# Side-chain swaps in a minibinder against a plant dihydroorotate dehydrogenase

The target was a flowering-plant protein annotated as dihydroorotate dehydrogenase. Its binding site spanned helices, strands and loops, mixing aromatic and aliphatic side chains with polar groups and exposed backbone.

Target sequence: MASEDGVSKAEEFVYRISTANEWEELQKNGSVFGGELDKSSGFIHLSNLHQVQATLQNFFLNTKVDLYLLQIDAKKLGDGLVYEAMDGANSYPHFYGPSRSFSPLPLNAVTKAEKLSILDGRFKCSLLD

Starting sequence of the 63-residue helical binder: MYTEEEVRRAYKAGAKELRELIRYAVRTGSKEDRKLLKRIAQELVAEGEVDAATFQAEFLLPQ

Predicted starting complex, target first:
């Protein structure tokens, strides 16, 4: 009971930075296995919103491709959504299929998808407000 | 300390090698390795390579 208030709880939403090609594939096929880093890991890499904002600001301002920010309902991912630490300090949401199998990210978990634009050197979309 | 070629290969070759580089850079506090990882990631984005290796925050050191 007392530990629930101090325990890290899953956010209502998790996020994915997707290229236009990945977003198109997800819409066309109803699911997507992600990129090579997801496939070689055996799970889909996701982010919380703060992690997305820092990543976009620091790394993607010179992108040559259109990017979308996907908002994903954590409840739809269910027990497949697991927070894991890479370096012992930072934890990141990972999506696994049943029994920790590699399963694709389902379109029906995406609640919002917004094309990212750059205005005055900063990424803009309604999800980043 | 890592070379530019090692870092580029990691970003293109797979998650395991890239995680090892990131963990090493964090564990040792190597400012040179951290700057190299950041610069190479930024260069790959600018070159259009990010389509093949969709980067998520986990693969990019906090700034």
């Amino acid at each position: 009971m007392a530990s629930e208030d101090g325990v890290s709880k899953a956010e209502e939403f998790v996020y994915r930075i997707s290229t236009a090609n990945e977003w198109e594939e997800l819409q066309k096929n109803g699911s997507v296995f992600g990129g090579e880093l997801d496939k070689s890991s055996g799970f889909i890499h996701l982010s919380n919103l703060h992690q997305v904002q820092a990543t976009l600001q620091n790394f993607f301002l010179n992108t040559k491709v259109d990017l979308y920010l996907l908002q994903i309902d954590a409840k739809k991912l269910g027990d497949g959504l697991v927070y894991e630490a890479m370096d012992g300090a930072n934890s990141y949401p990972h999506f696994y299929g049943p029994s920790r199998s590699f399963s694709p990210l389902p379109l029906n978990a995406v609640t919002k998808a917004e094309k990212l634009s750059i205005l005055d050197g900063r990424f803009k979309c309604s999800l980043l407000d | 300390m890592y070379t530019e070629e090692e870092v580029r290969r990691a970003y293109k070759a797979g998650a395991k090698e890239l995680r090892e580089l990131i963990r090493y850079a964090v564990r040792t506090g190597s400012k040179e390795d951290r700057k190299l990882l950041k610069r190479i990631a930024q260069e790959l984005v600018a070159e259009g390579e990010v389509d093949a290796a969709t980067f998520q925050a986990e693969f990019l050191l906090p700034q």

All structures were models, and every effect on binding was predicted by evaluating them, with nothing measured. Each mutant was made from, and compared with, the best design up to that point, called the working design. Swaps always refer to binder residues.

## The fourth helix

The first mutant was Glu58Pro, in the binder's fourth helix. Glu58 had rested against target Met86, Tyr92 and His94, hydrogen-bonding to the histidine. Predicted affinity fell sharply, and the complex could not be modelled reliably. Proline cannot supply that side-chain bond and lacks a backbone NH, so it may also have disturbed the helix.

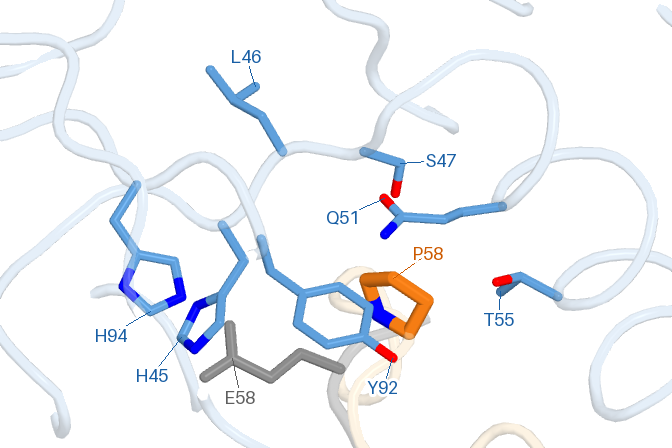
Glu58Pro near target His45, Tyr92 and His94, with the old side chain gray, the new one orange and target residues blue. Throughout, dashed lines are the polar contacts of just the one model drawn; only those that persist from model to model count as bonds in the text.

Thr54Val changed a residue in the same helix that only grazed target Ile17 and Leu37. Predicted affinity was much higher, and this became the working design. The valine lay lightly against target His45 and Thr55, while binder Arg23 gained a salt bridge to target Asp87 and binder Arg19 lost its bond to His45. Trading a hydroxyl for a methyl probably suited a partly buried position, though such light contacts hardly explain the size of the gain.

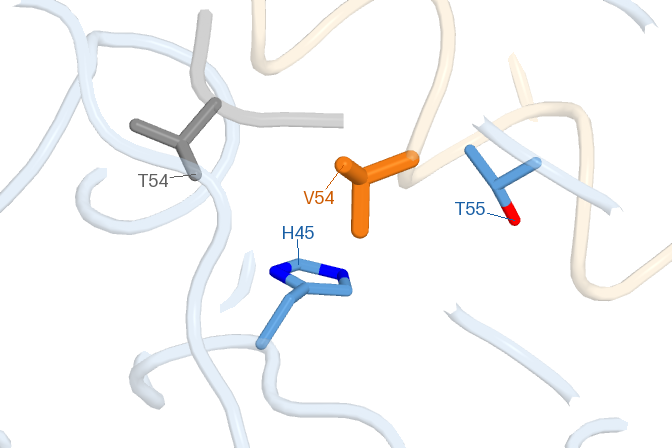
Thr54Val beside target His45 and Thr55, with the old binder laid onto the new pose.

Val50Thr made the opposite exchange one turn earlier, where valine touched target Thr19 and Phe60. Predicted affinity rose, and the swap was kept. Threonine held on to Phe60, and nearby binder Ala46 and Glu47 gained a backbone hydrogen bond and a salt bridge, respectively, with target Lys64. A similarly shaped but more polar residue may have let this edge settle closer to the target loop.

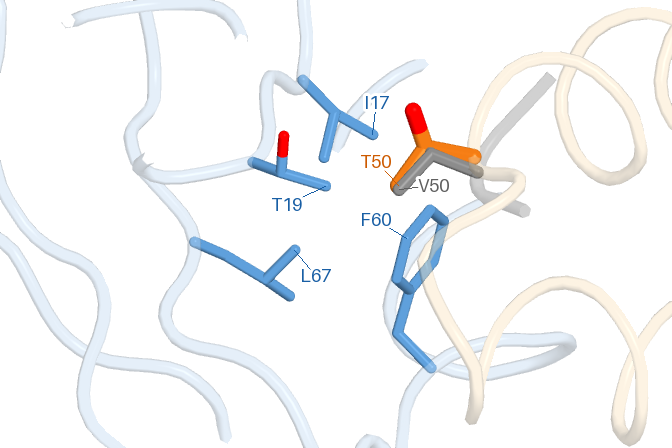
Val50Thr among target Ile17, Thr19, Phe60 and Leu67.

## The tail and the aromatic patch beside it

Pro62Asn altered the binder's tail, where proline just brushed target Asn90. The mutant had far lower predicted affinity and no dependable placement on the target. So slight a contact does not account for that, but proline's rigidity may have held the tail in a useful shape.

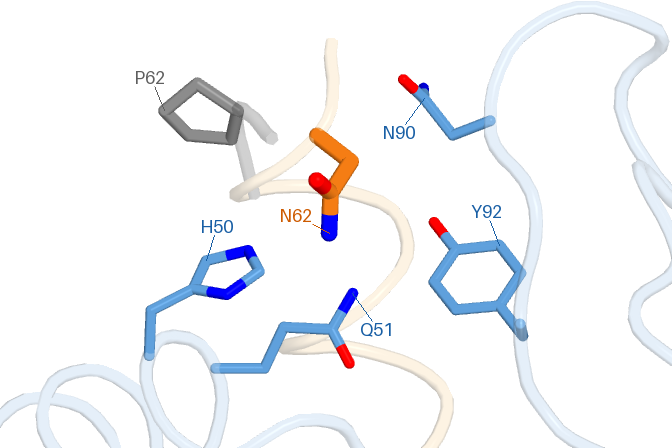
Pro62Asn near target His50, Gln51, Asn90 and Tyr92.

Gln63Tyr replaced the terminal residue, which touched target Asn90 and hydrogen-bonded to Gln51 and the Ser91 backbone. Predicted affinity dropped steeply. Tyrosine leaned on target Ala89 instead, binder Phe59 left target Gly88 and Ala89, and binder Glu58 lost its backbone bond to Asn90. The ring apparently could not replace the amide's polar contacts and shifted the neighboring residues.

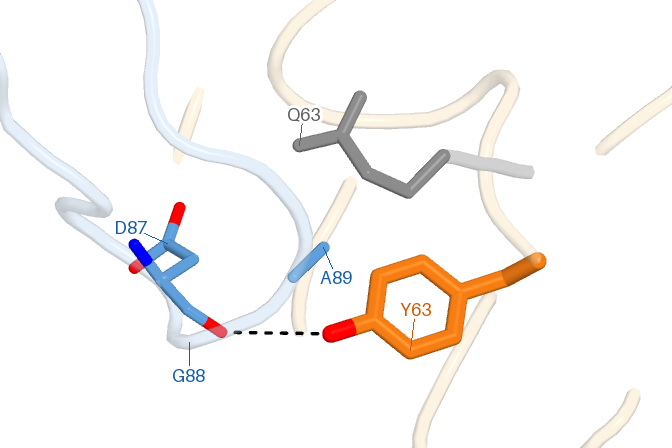
Gln63Tyr beside target Asp87, Gly88 and Ala89, with the old binder laid onto the new pose.

Glu58Trp returned to the glutamate, which now lay against target Tyr92 and bonded to His94 and the Asn90 backbone. Predicted affinity was much lower. Tryptophan spread across target Phe43, His45, Met86, Tyr92 and His94, but both hydrogen bonds were gone. The added aromatic contact seemingly could not pay for the lost polar anchoring.

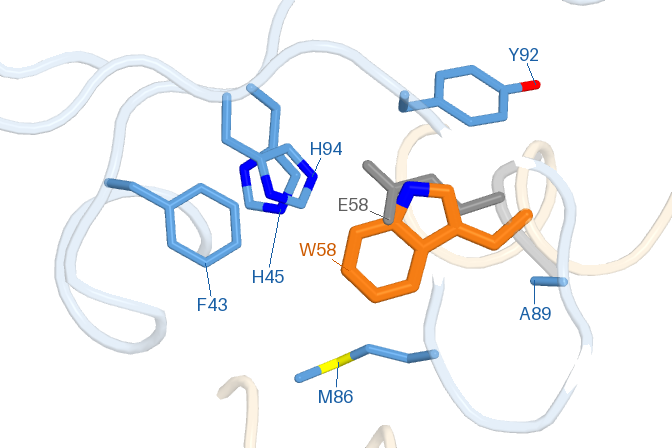
Glu58Trp among target Phe43, His45, Met86, Tyr92 and His94.

## Charged positions on the second and third helices

Glu47Arg reversed the charge of the third-helix residue that paired with target Lys64. Predicted affinity fell a long way, leaving no trustworthy model of the complex. An attraction had probably become a repulsion.

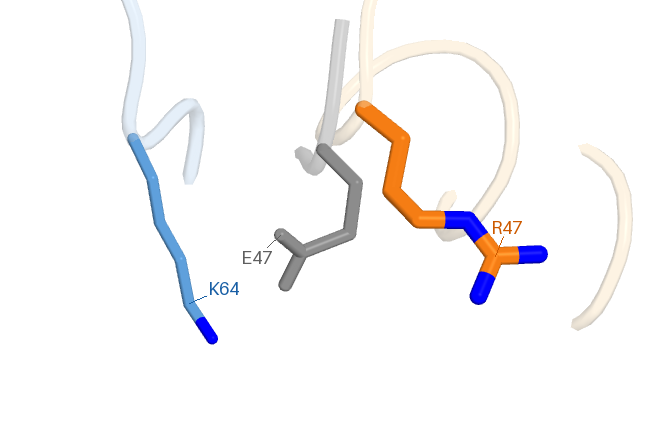
Glu47Arg near target Lys64, with the mutant laid onto the earlier design's pose.

Glu20Arg and Arg34Lys came together, in the second and third helices, where neither original residue had a lasting target contact. Predicted affinity rose, and both were carried forward. The new residues also stayed clear of the target, and binder Arg23 lost its salt bridge to target Asp87. The contacts do not explain the gain, and neither swap can be credited alone.

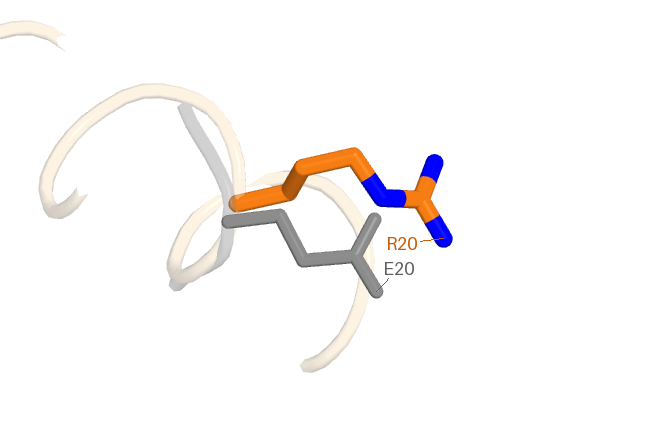
Glu20Arg, with no target residue close enough to be drawn.

## The center of the interface and its flanking contacts

Val54Leu enlarged a side chain that by now sat against target His45 and Tyr92. Predicted affinity was essentially unchanged, so valine stayed. Leucine touched target Ile17 and His45. Elsewhere, binder Ala57 gained a hydrogen bond to target Tyr92, while binder Arg19 and Asp51 lost bonds to target Ser41 and Asp38. The position seemed to tolerate either aliphatic residue, with gains and losses roughly cancelling.

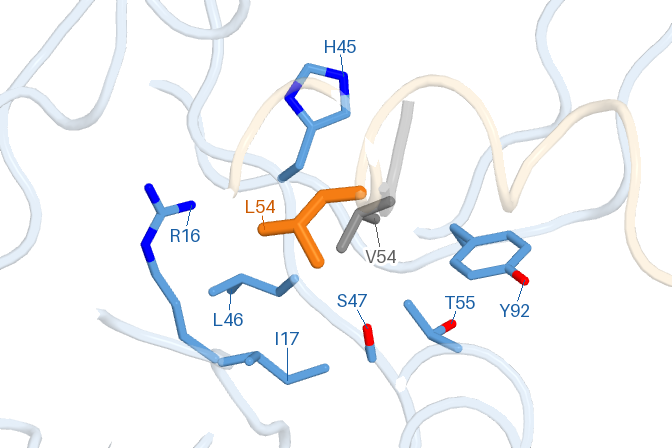
Val54Leu among target Ile17, His45, Thr55 and Tyr92.

The next mutant combined Gly14Leu and Ala46Thr. Gly14, in the loop before the second helix, skimmed target Leu37 and Ser40, and Ala46 made the backbone bond to target Lys64. Predicted affinity was far lower, and the binder's position became uncertain. Losing glycine's backbone freedom or adding a branched residue at the third helix's end could each have been responsible.

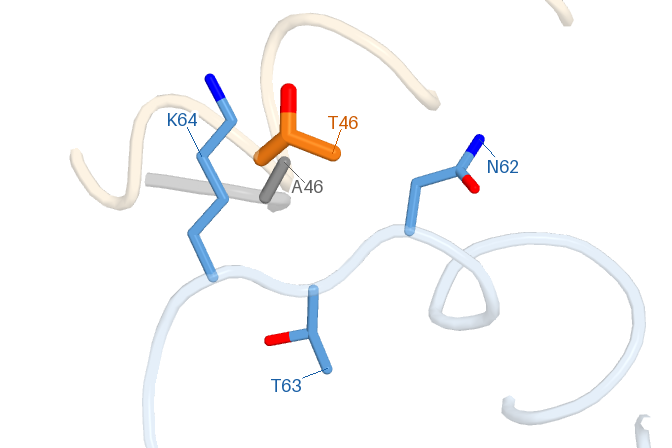
Ala46Thr near target Asn62, Thr63 and Lys64, with the mutant laid onto the earlier design's pose.

Gly14Asp with Ala15Ser changed that same glycine and its neighbor, which nestled against target Ser40 and Ser41 and bonded to Ser40 through its backbone. Predicted affinity fell heavily. Asp14 only brushed Ser40, while Ser15 kept alanine's contacts and added hydrogen bonds to both target serines. The contacts therefore offer little explanation. The turn may have needed glycine, but neither mutant at position 14 tested that alone.

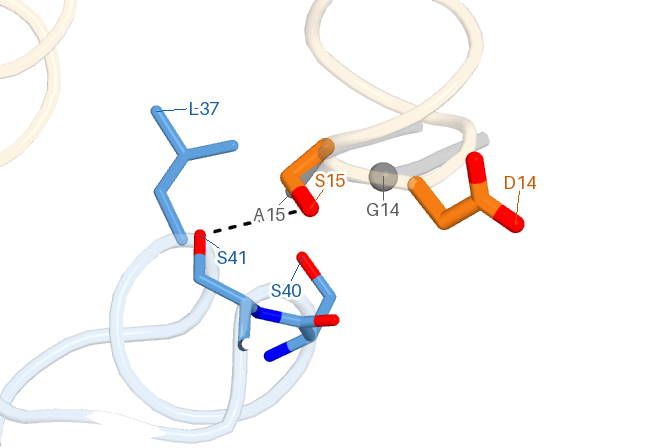
Gly14Asp and Ala15Ser beside target Leu37, Ser40 and Ser41.

Ala46Val with Glu58Pro changed both the residue bonded to target Lys64 and the one bonded to target Asn90 and His94. Predicted affinity was much lower. The binder shifted: Val46 met target Asn62, Pro58 grazed Asp87 and Asn90, and binder Tyr11 and Ala15 came away from target Leu37 and Ser40. Proline alone had been damaging earlier, so it was a likely contributor, and valine's share was unclear.

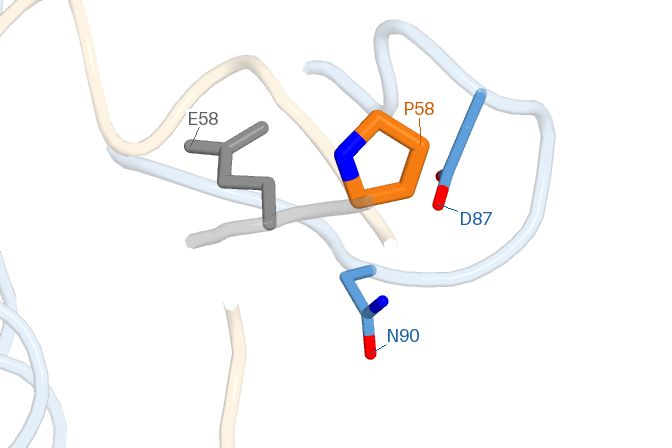
Glu58Pro near target Asp87 and Asn90, with the old binder laid onto the new pose.

Arg19Leu was paired with Glu58Arg. Arg19, in the second helix, hydrogen-bonded to target Ser41 and lay against Met86, while Glu58 held Asn90, Tyr92 and His94. This mutant had lower predicted affinity. Leu19 scarcely reached target Asp87. Arg58 kept the Asn90 bond and Tyr92 contact, touched His45 and bonded to the Leu46 backbone, but it lost the bond to His94. Every replacement at position 58 lacked that bond, which suggested it mattered, although Leu19 could have contributed here.

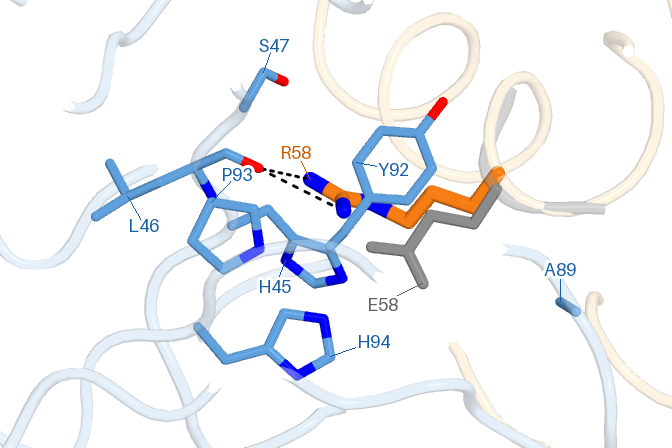
Glu58Arg among target His45, Leu46, Tyr92 and His94.

## Around the target's Met86 loop and His45

Arg19Gln and Phe59Thr replaced the arginine contacting target Ser41 and Met86 and the fourth-helix ring resting on target Gly88 and Ala89. Predicted affinity fell substantially. Gln19 retained only Met86, Thr59 found no consistent partner, and binder Glu58 lost its backbone bond to target Asn90. The ring may have braced this loop, but the two swaps could not be separated.

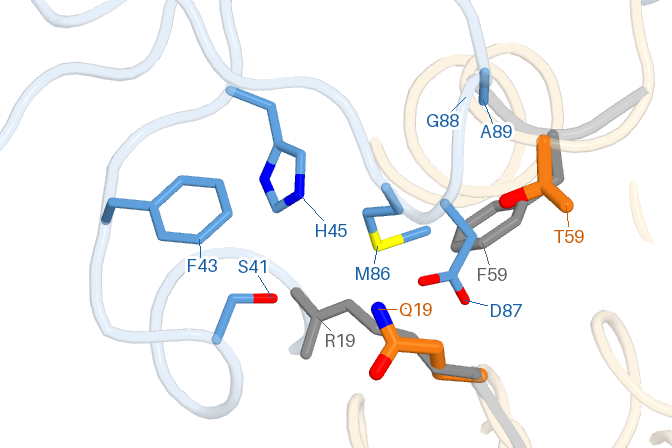
Arg19Gln and Phe59Thr near target Ser41, Met86, Gly88 and Ala89.

Lys35Glu and Val54Glu introduced acids at a third-helix position without steady target contact and at the valine against target His45 and Tyr92. Predicted affinity went down. Glu35 remained out of contact, while Glu54 touched His45 and hydrogen-bonded to target Ser47. Burying a carboxylate probably cost more than that bond returned, consistent with valine outperforming threonine, though an effect of Glu35 could not be excluded.

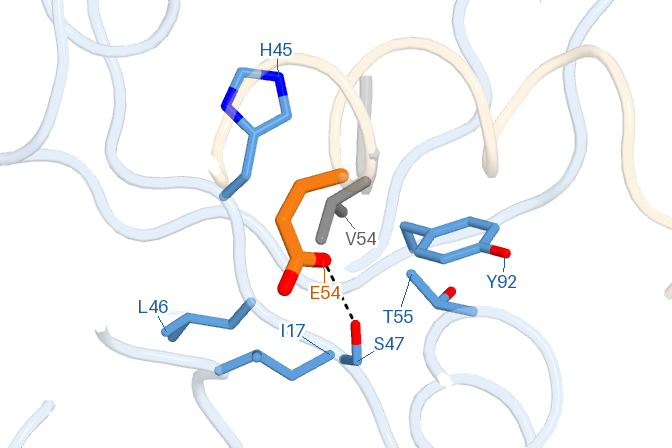
Val54Glu among target His45, Ser47, Thr55 and Tyr92.

Phe59Val changed only the ring lying over target Gly88 and Ala89. Predicted affinity was far lower. Valine made no lasting target contact, and the backbone bond between binder Glu58 and target Asn90 disappeared. Hydrophobicity alone was apparently insufficient, and the loop seemed to need phenylalanine's reach and flat face.

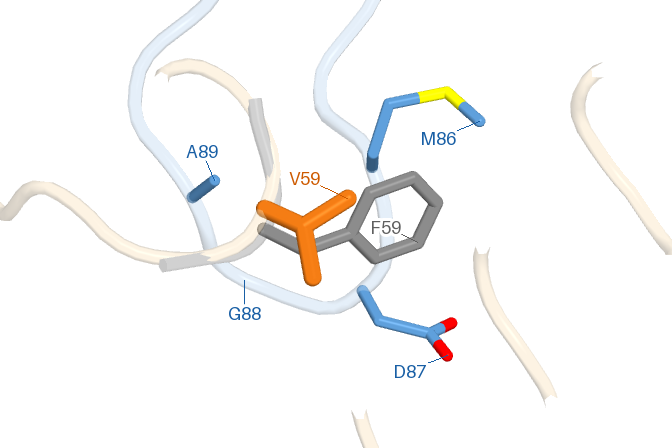
Phe59Val beside target Met86, Asp87, Gly88 and Ala89.

Arg19Leu with Phe59Thr again replaced the binder's partners for target Ser41 and Met86 and for Gly88 and Ala89. Predicted affinity fell. Leu19 brushed Met86 and Thr59 settled against it, but binder Glu58 and Leu61 both lost backbone bonds to target Asn90. The fall was smaller than with Gln19 and Thr59, so leucine seemed the better companion for threonine, perhaps by offering Met86 more nonpolar surroundings.

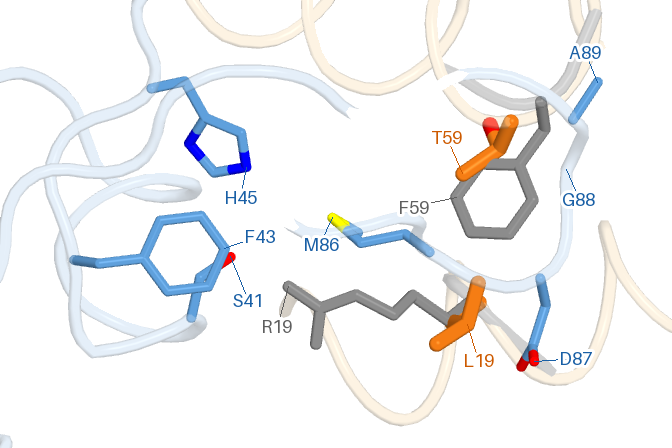
Arg19Leu and Phe59Thr near target Ser41, Met86, Gly88 and Ala89.

## What the target wants from a binder

The best design carried Thr54Val, Val50Thr, Glu20Arg and Arg34Lys. Its predicted affinity was much higher than the starting binder's, and its interface was modelled with confidence.

Final sequence: MYTEEEVRRAYKAGAKELRRLIRYAVRTGSKEDKKLLKRIAQELVAEGETDAAVFQAEFLLPQ

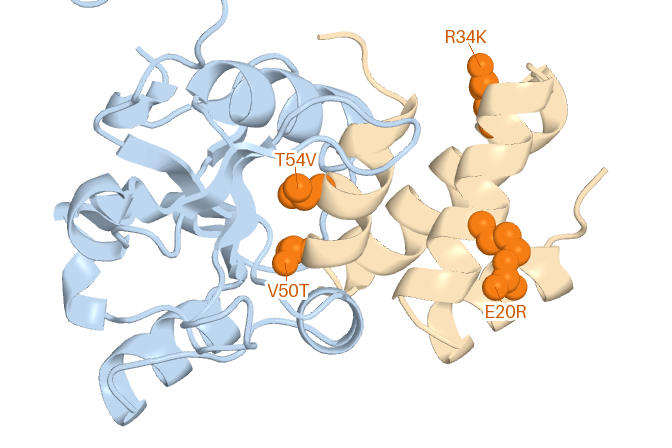
The final complex, with the target pale blue, the binder pale orange and the side chains that differ from the start as orange spheres.

The predictions favored a binder anchored by its fourth helix: an aliphatic valine or leucine at 54 against target His45, glutamate at 58 bonding to target His94, and phenylalanine at 59 over target Gly88 and Ala89. At the edges, they favored threonine at binder position 50 beside target Phe60, an acid at 47 facing target Lys64, and a tail retaining Pro62 and Gln63. Arg20 and Lys34 were favored only as a pair.

In the final model, binder Tyr11, Leu18 and Phe55 also covered target Leu37, while binder Ala41, Val45 and Ala53 met the target's Phe59 and Phe60 patch, though these positions were never varied. Keeping binder Gly14, Ala15, Arg19 and Ala46 looked prudent, but that rested on paired swaps.

The predictions argued against polar residues at binder position 54, positive charge at 47, small side chains at 59, and proline, tryptophan or probably arginine at 58. Extra contacts or new hydrogen bonds often came with lower predicted affinity, particularly when an existing polar anchor was lost.